The target is the McjB C-terminal domain-containing protein of Acinetobacter, named for a protein that processes microcin J25.

Target sequence: MIGLEKLNKDVAYFMDAFFKVAKDGFNFDLLNDFPIACCKFSSMLLARFLIEKQRYDATDLLIVMGQCKKDHLQLHLWLEFQGTICDITAGQFEDAPKNVIISNQSSWHSRFHIVEKTFPIISFDEYWGNFDEPVLEQDYQLIVSHIGRYSTIPILGDKNKKKNDFC

Starting minibinder, 77 residues: MSRRIRYVRISKEDLERRRTLTVEADPDDREFDVDAILFGSDFSPDSIMLILDGSVYLAVAVDEDDDSVTFRLFRFV

A model of the two together, with the target as the first chain:
Amino acid sequence: MIGLEKLNKDVAYFMDAFFKVAKDGFNFDLLNDFPIACCKFSSMLLARFLIEKQRYDATDLLIVMGQCKKDHLQLHLWLEFQGTICDITAGQFEDAPKNVIISNQSSWHSRFHIVEKTFPIISFDEYWGNFDEPVLEQDYQLIVSHIGRYSTIPILGDKNKKKNDFC
Amino acid sequence: MSRRIRYVRISKEDLERRRTLTVEADPDDREFDVDAILFGSDFSPDSIMLILDGSVYLAVAVDEDDDSVTFRLFRFV
């Protein structure tokens, strides 16, 4: 069973790789302005990484769509693993307690009315919209190219409080 | 200050072609010649995804005439 400590480490792995992408290096240009406007697509990228590279069971992951209670025209998306909230774009909000929120008890997320939970789409080969190229697939491959092949050092380094350094 | 786009009107021809869209945005009733990116909806059969003016929107169909569909926009933040 994957616990909270491993989830924190694996999300940190993803984020470290994500930020190694060069300035303006993403093909999907919205990702270059992370965390702004990125809740949907960054959650999809994270879900695929957890399933494919970290061997999470796809049936344990949900994309959660929340509607802001104070502004019904605003939506926010995050990932949920076995009831644990995993929100890598919370830092765009000034009142978020952390830039990345991984918690099974997040009072901050009570600001949203849950509209829908769906299983993540992780095959991006045909998820183009009307782009000329599969930009989301390209950016996923770019992110994972920055994952160390033999690196166990980030796991050992999680005792250094790096799991929540985005706050 | 940036405008808050609440509605867009998209021709049925543009929806079928799934190409660069010209959209009418309320409240100014101006056509945007926007490089809008159109995805199919992951969530609702009556919705699409739009990327326009640097933002991602869920667009939910709320009206239709012979030539076009009007969508209400919800911004992903």
């Amino acid at each position: 069973m994957i616990g909270l400590e491993k989830l924190n480490k694996d999300v940190a792995y993803f984020m470290d790789a994500f930020f190694k992408v060069a300035k303006d290096g993403f093909n999907f240009d919205l990702l270059n302005d992370f965390p702004i406007a990125c809740c949907k697509f960054s959650s999809m990228l994270l879900a695929r990484f957890l399933i494919e590279k970290q061997r999470y069971d796809a049936t344990d992951l949900l994309i959660v769509m929340g509607q802001c209670k104070k502004d019904h025209l605003q939506l926010h998306l995050w990932l949920e693993f076995q009831g644990t909230i995993c929100d890598i774009t919370a830092g765009q909000f000034e009142d978020a307690p952390k830039n990345v929120i991984i918690s099974n008890q997040s009072s901050w997320h009570s600001r949203f009315h849950i509209v829908e939970k769906t299983f993540p789409i992780i095959s991006f080969d045909e998820y183009w919209g009307n782009f000329d190229e599969p930009v989301l697939e390209q950016d996923y491959q770019l992110i994972v190219s920055h994952i160390g092949r033999y690196s166990t050092i980030p796991i050992l380094g999680d005792k250094n409080k790096k799991k929540n350094d985005f706050c | 200050m940036s405008r808050r786009i609440r509605y867009v009107r998209i021709s049925k021809e543009d929806l079928e072609r799934r190409r660069t869209l010209t959209v009418e945005a309320d409240p100014d009733d101006r056509e945007f010649d926007v490089d809008a990116i159109l995805f199919g909806s992951d969530f609702s059969p009556d919705s699409i995804m739009l990327i326009l003016d640097g933002s991602v929107y869920l667009a939910v169909a709320v009206d239709e005439d012979d030539d076009s569909v009007t969508f209400r926009l919800f911004r992903f933040v």

The site centres on a target strand running from Gln74 to Leu77, together with Leu73, Met65 and a helix bearing Cys39, Lys40 and Phe41. Target loops add Phe28, Leu30 and the stretch from Glu126 to Phe131. The binder's last strand pairs, backbone to backbone, with target Leu73 and Leu75. All structures and binding outcomes here are computed, with no experiment behind them.

Q: Is my colleague right that Ile51→Leu binds more poorly than the starting design?

A: No, predicted binding is comparable. Either side chain at this strand position rests against target Phe28 and Leu30, suggesting that this greasy patch accepts both shapes. Binder Arg19 loses its backbone hydrogen bond to target Asn130. The start remains the running best, since only improvements are carried forward.

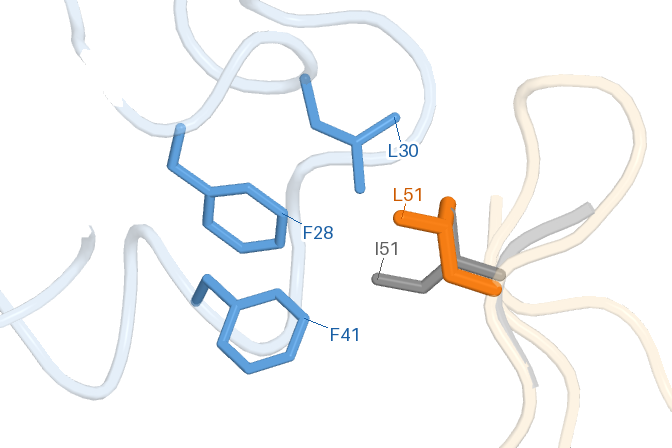
Ile51→Leu, with the old side chain gray, the new one orange, and target Phe28, Leu30 and Phe41 blue. The close-ups each come from a single predicted structure, whose polar contacts are dashed; only those that persist from model to model count as bonds in the text.

Q: How does Ala36→Gly change binding?

A: It leaves predicted binding as is. This strand alanine makes a backbone hydrogen bond to target Asn130, whereas glycine only grazes that residue, so the bond appears dispensable.

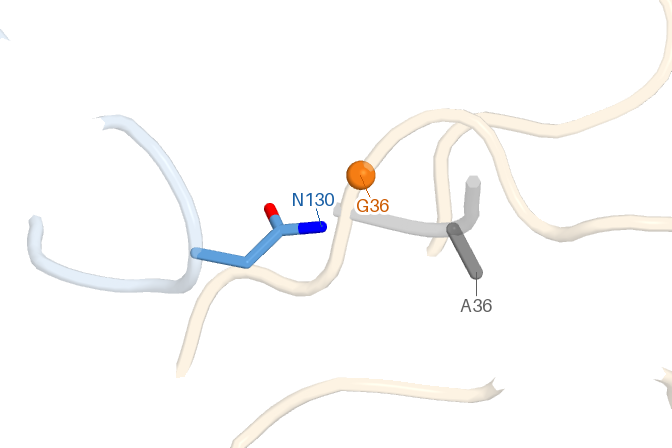
Ala36→Gly beside target Asn130.

Q: Is the Ser47→Arg variant worth pursuing for binding?

A: Yes, it is predicted to bind better. The short serine, on a binder strand, has no lasting contact with the target, while the long, positive arginine forms a salt bridge with target Glu116. That pairing probably outweighs binder Phe43's lost contacts with target Met65 and Glu116. This variant becomes the running best.

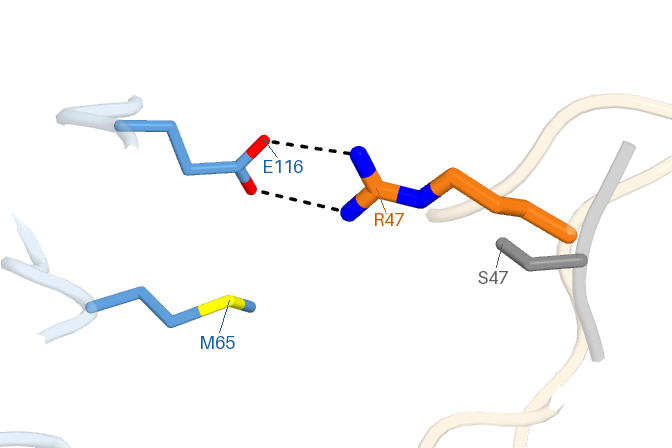
Ser47→Arg with target Met65 and Glu116.

Q: Does Phe76→Ile bind more poorly than the running best, as my colleague thinks?

A: No, modelled binding is similar. From the binder's last strand, phenylalanine reaches target Cys39, Met65, Leu75 and Leu77. The smaller isoleucine retains only the leucines, and that hydrophobic contact seems sufficient.

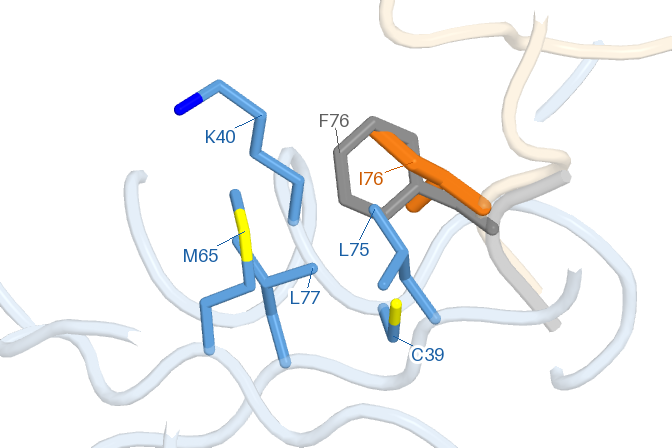
Phe76→Ile among target Cys39, Lys40, Met65, Leu75 and Leu77.

Q: Briefly, what does Phe39→Tyr do to binding?

A: It makes little predicted difference. In the running best, this loop phenylalanine only brushes target Tyr127, Trp128 and Gly129. Tyrosine lies just as loosely by Glu126 and Tyr127, its hydroxyl apparently finding no firm partner.

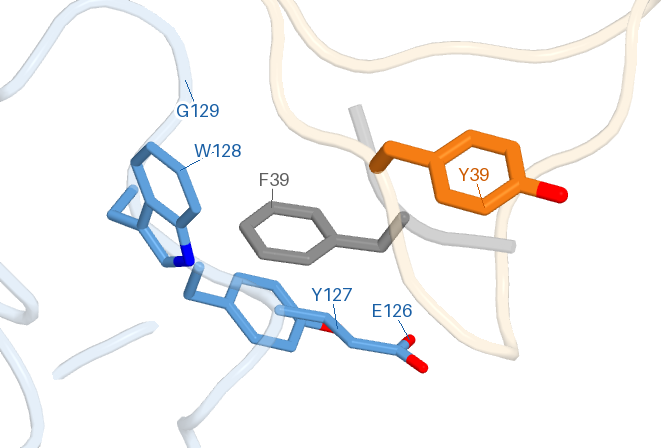
Phe39→Tyr near target Glu126, Tyr127, Trp128 and Gly129.

Q: Is Phe76→Tyr worth pursuing?

A: Not for binding, which is predicted to hold level. Tyrosine preserves the ring's contacts and adds target Lys40, while binder Asp42 loses its hydrogen bond to target Tyr127. The gain and loss may cancel.

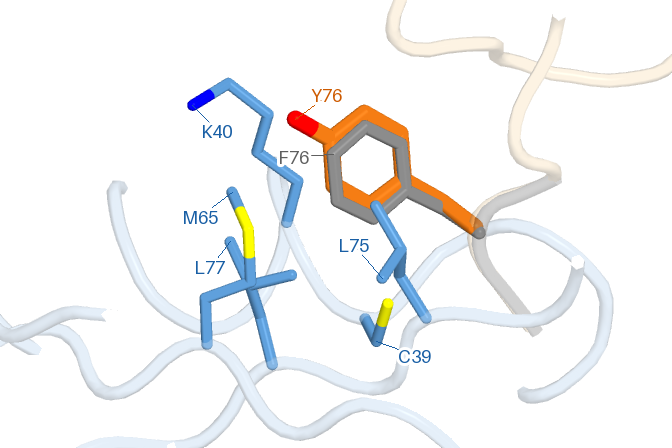
Phe76→Tyr among target Cys39, Lys40, Met65, Leu75 and Leu77.

Q: My colleague suspects that Met49→Asp weakens binding. Do you agree?

A: No, computed binding is comparable. This strand methionine lies against target Lys40 and Phe41. Aspartate forms a salt bridge with Lys40 but gives up Phe41, and binder Asp42 loses its hydrogen bond to target Tyr127. The new charge pair may merely repay those losses.

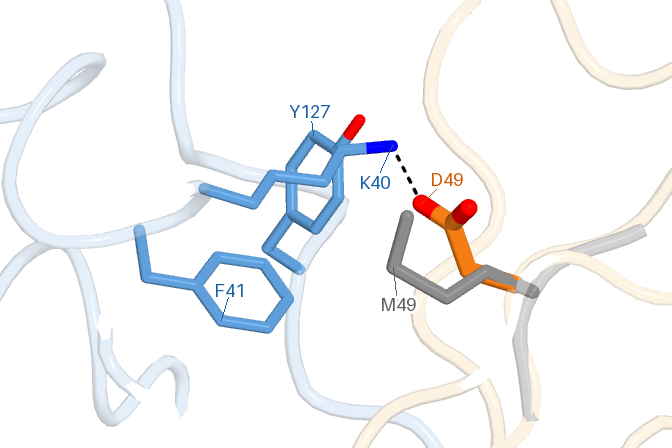
Met49→Asp with target Lys40, Phe41 and Tyr127.

Q: How does Phe74→Leu affect binding?

A: Predicted binding stays put. Leucine, in the binder's last strand, loses the ring's contact with target His72 but still meets target Leu73 and Leu75. An aromatic ring seems unnecessary here.

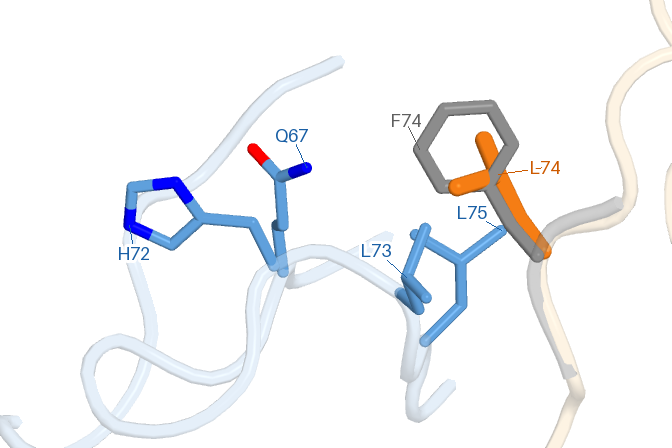
Phe74→Leu beside target Gln67, His72, Leu73 and Leu75.

Q: Is a variant combining Leu58→Phe, Leu73→Val, Phe74→Lys and Arg75→Lys worth pursuing?

A: Not for binding, where the prediction is about the same. Among these strand positions, Phe58 keeps target Leu75 but loses Met65, and binder residue 73 remains peripheral. Lys74 loses target His72 yet still lies against target Leu73 and Leu75, presumably through its hydrocarbon stem. Lys75 preserves the backbone pairing with those leucines, which makes no direct use of the side chain.

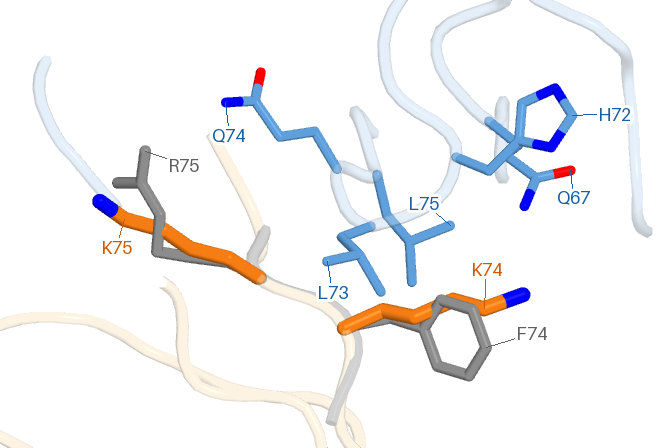
Phe74→Lys and Arg75→Lys with target Gln67, His72, Leu73, Gln74 and Leu75.

Q: Is my colleague right to expect poorer binding from Arg18→Tyr, Arg19→Met, Phe39→Leu and Phe76→Val together?

A: No, predicted binding is comparable. Both loop arginines only skim target Asn130; Tyr18 instead skims Gly129, and Met19 has no regular partner. Leu39 trades light loop contacts for target Phe41. Val76 retains just target Leu75, so either a modest side chain suffices there or another replacement compensates.

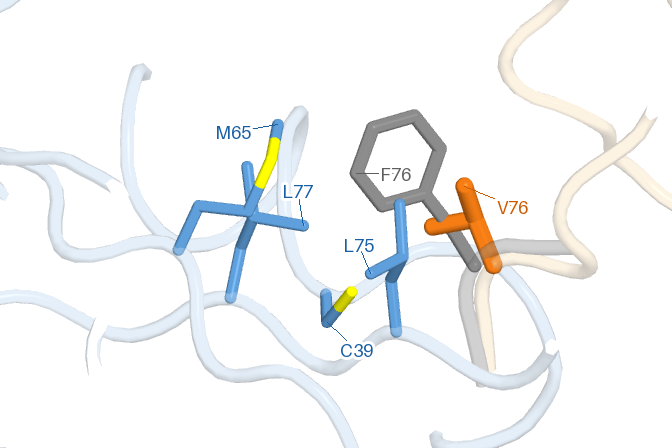
Phe76→Val among target Cys39, Met65, Leu75 and Leu77.

Q: How do Ala36→Trp, Ile37→Ala, Phe39→Tyr and Phe76→Ala together change binding?

A: They erode predicted binding severely. Ala76 only grazes target Ala37, Cys39 and Leu75, giving up the ring's hydrophobic packing, and Tyr39 hardly reaches target Glu126. Trp36 gains target Phe28 and Phe131, and binder Ala37 and Asp35 gain backbone hydrogen bonds to target Asn130, without rescuing the variant.

Since isoleucine, tyrosine and valine are tolerated at position 76, alanine may simply be too small. That is an inference, as the replacements at 36 and 37 could also contribute. The Ser47→Arg design remains the running best.

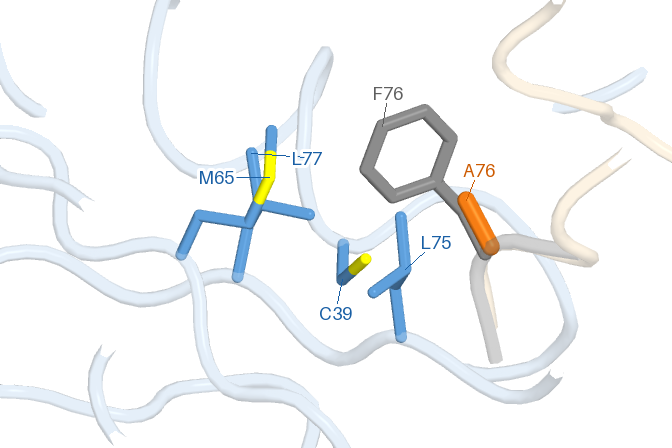
Phe76→Ala among target Cys39, Met65, Leu75 and Leu77.

Q: Does Arg19→Leu merit pursuing?

A: Not for binding, which is computed to be much the same. This loop position goes from light contact with target Asn130 to a backbone hydrogen bond, which seems to add little.

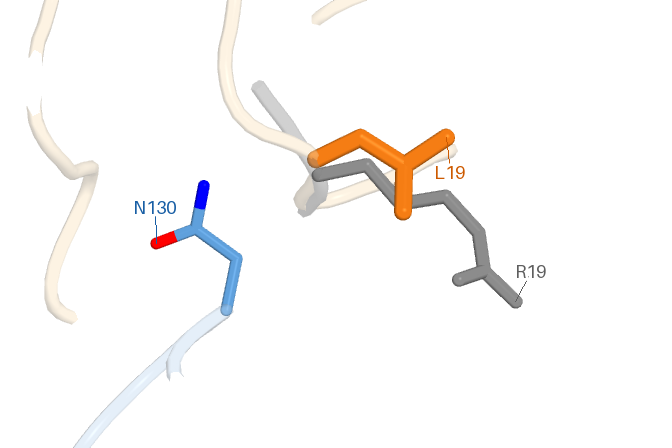
Arg19→Leu beside target Asn130.

Q: My colleague thinks Phe39→Val binds more poorly. What is your opinion?

A: The prediction is for comparable binding. Valine settles against target Trp128 and Phe131, more closely than phenylalanine meets that loop, and binder Arg19 gains contact with target Asn130 and Asp132. The contacts do not explain why no benefit follows.

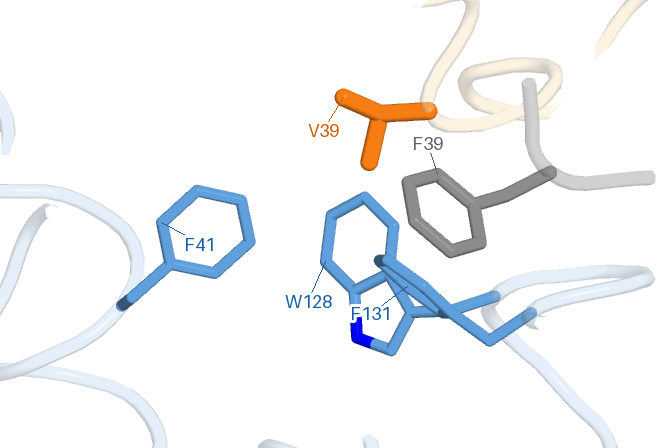
Phe39→Val, with the old binder overlaid on the new pose, near target Phe41, Trp128 and Phe131.

Q: In short, what does Thr20→Ile do to binding?

A: It leaves modelled binding as is. This loop threonine only brushes target Asn130, while isoleucine makes a backbone hydrogen bond to it. As at position 19, that alone appears insufficient.

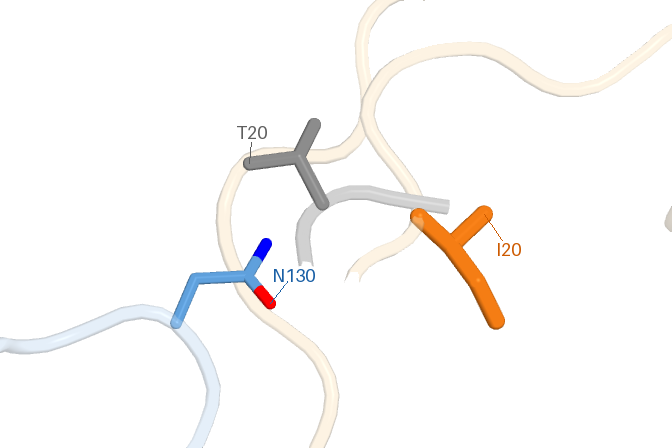
Thr20→Ile beside target Asn130.

Q: Is Asp35→His worth following up?

A: Not for binding, as no real change is predicted. Both residues at this strand position make only glancing contact with target Asn130, so the negative charge probably contributes little.

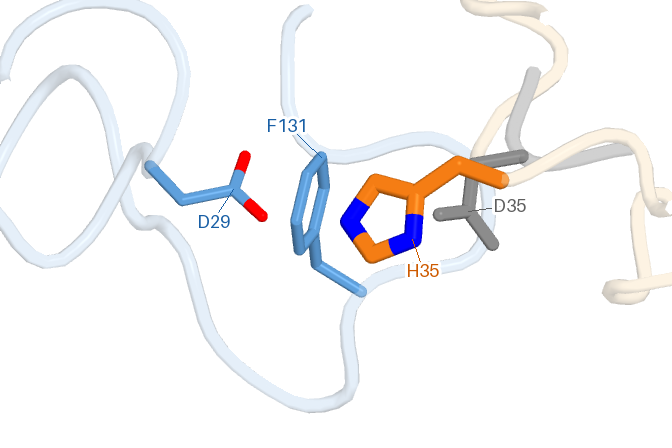
Asp35→His with target Asp29 and Phe131.

Q: Is it true, as my colleague thinks, that combining Thr20→Val, Ile37→Val, Leu38→Gln and Val56→Ala weakens binding?

A: No, this variant is predicted to bind more strongly. Val20 gains a backbone hydrogen bond to target Asn130. On the strands, Val37 stays marginal, while Gln38 rests against target Tyr127, where leucine only grazed Gly129. Ala56 keeps target Phe41 but loses Leu30. Binder Ile51 now also reaches target Phe41, binder Phe76 adds target Lys40, and binder Val77 exchanges a hydrogen bond to target His76 for packing.

Glutamine may suit the partly polar tyrosine, and the smaller alanine may let its neighbours settle closer, but no variant isolates any of these replacements. All four join the running best.

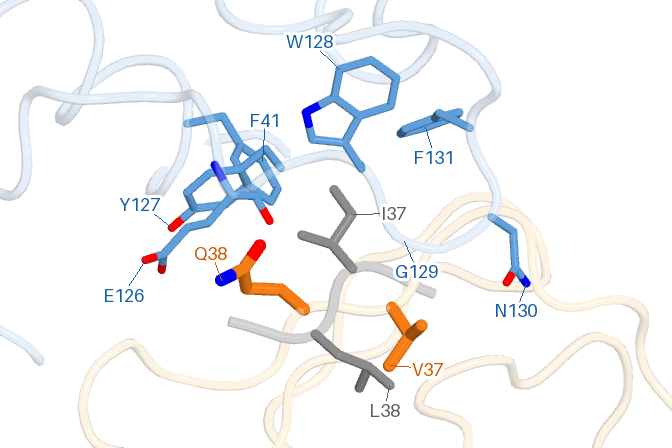
Leu38→Gln and Ile37→Val with target Phe41 and the loop from Glu126 to Phe131.

The best design overall, predicted to bind better than the start and with a confidently modelled interface, carries Thr20→Val, Ile37→Val, Leu38→Gln, Ser47→Arg and Val56→Ala.

Final sequence: MSRRIRYVRISKEDLERRRVLTVEADPDDREFDVDAVQFGSDFSPDRIMLILDGSAYLAVAVDEDDDSVTFRLFRFV

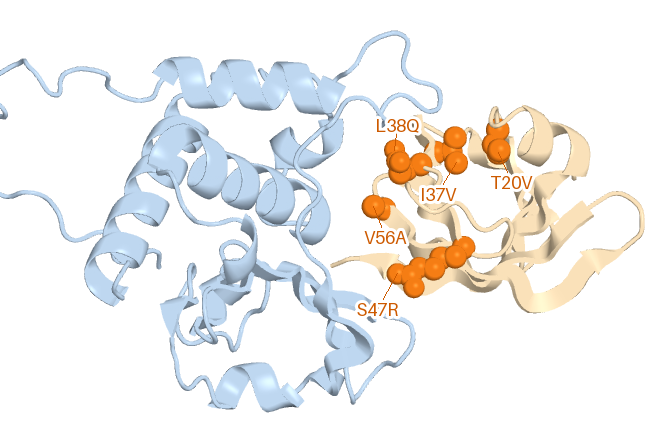
The final complex, with the target pale blue, the binder pale orange and side chains that differ from the start as orange spheres.

What, then, does this target want? The predictions favor a binder strand whose positions 75 and 77 pair with the target backbone around Leu73 and Leu75. Alongside it, they favor a hydrocarbon stretch at 74 and a substantial hydrophobic side chain at 76, neither necessarily aromatic. Nonpolar residues at 49, 51, 56 and 58 cover target Phe28, Leu30, Phe41 and Leu75, although 49 also accepts aspartate.

The clearest single predicted gain is arginine at 47, facing target Glu116. Gln38 and Ala56 are favored as a set with Val20 and Val37. The predictions give little reason to vary position 39 or chase hydrogen bonds to target Asn130 alone, and they caution against shrinking position 76 to alanine, at least alongside tryptophan at 36, alanine at 37 and tyrosine at 39.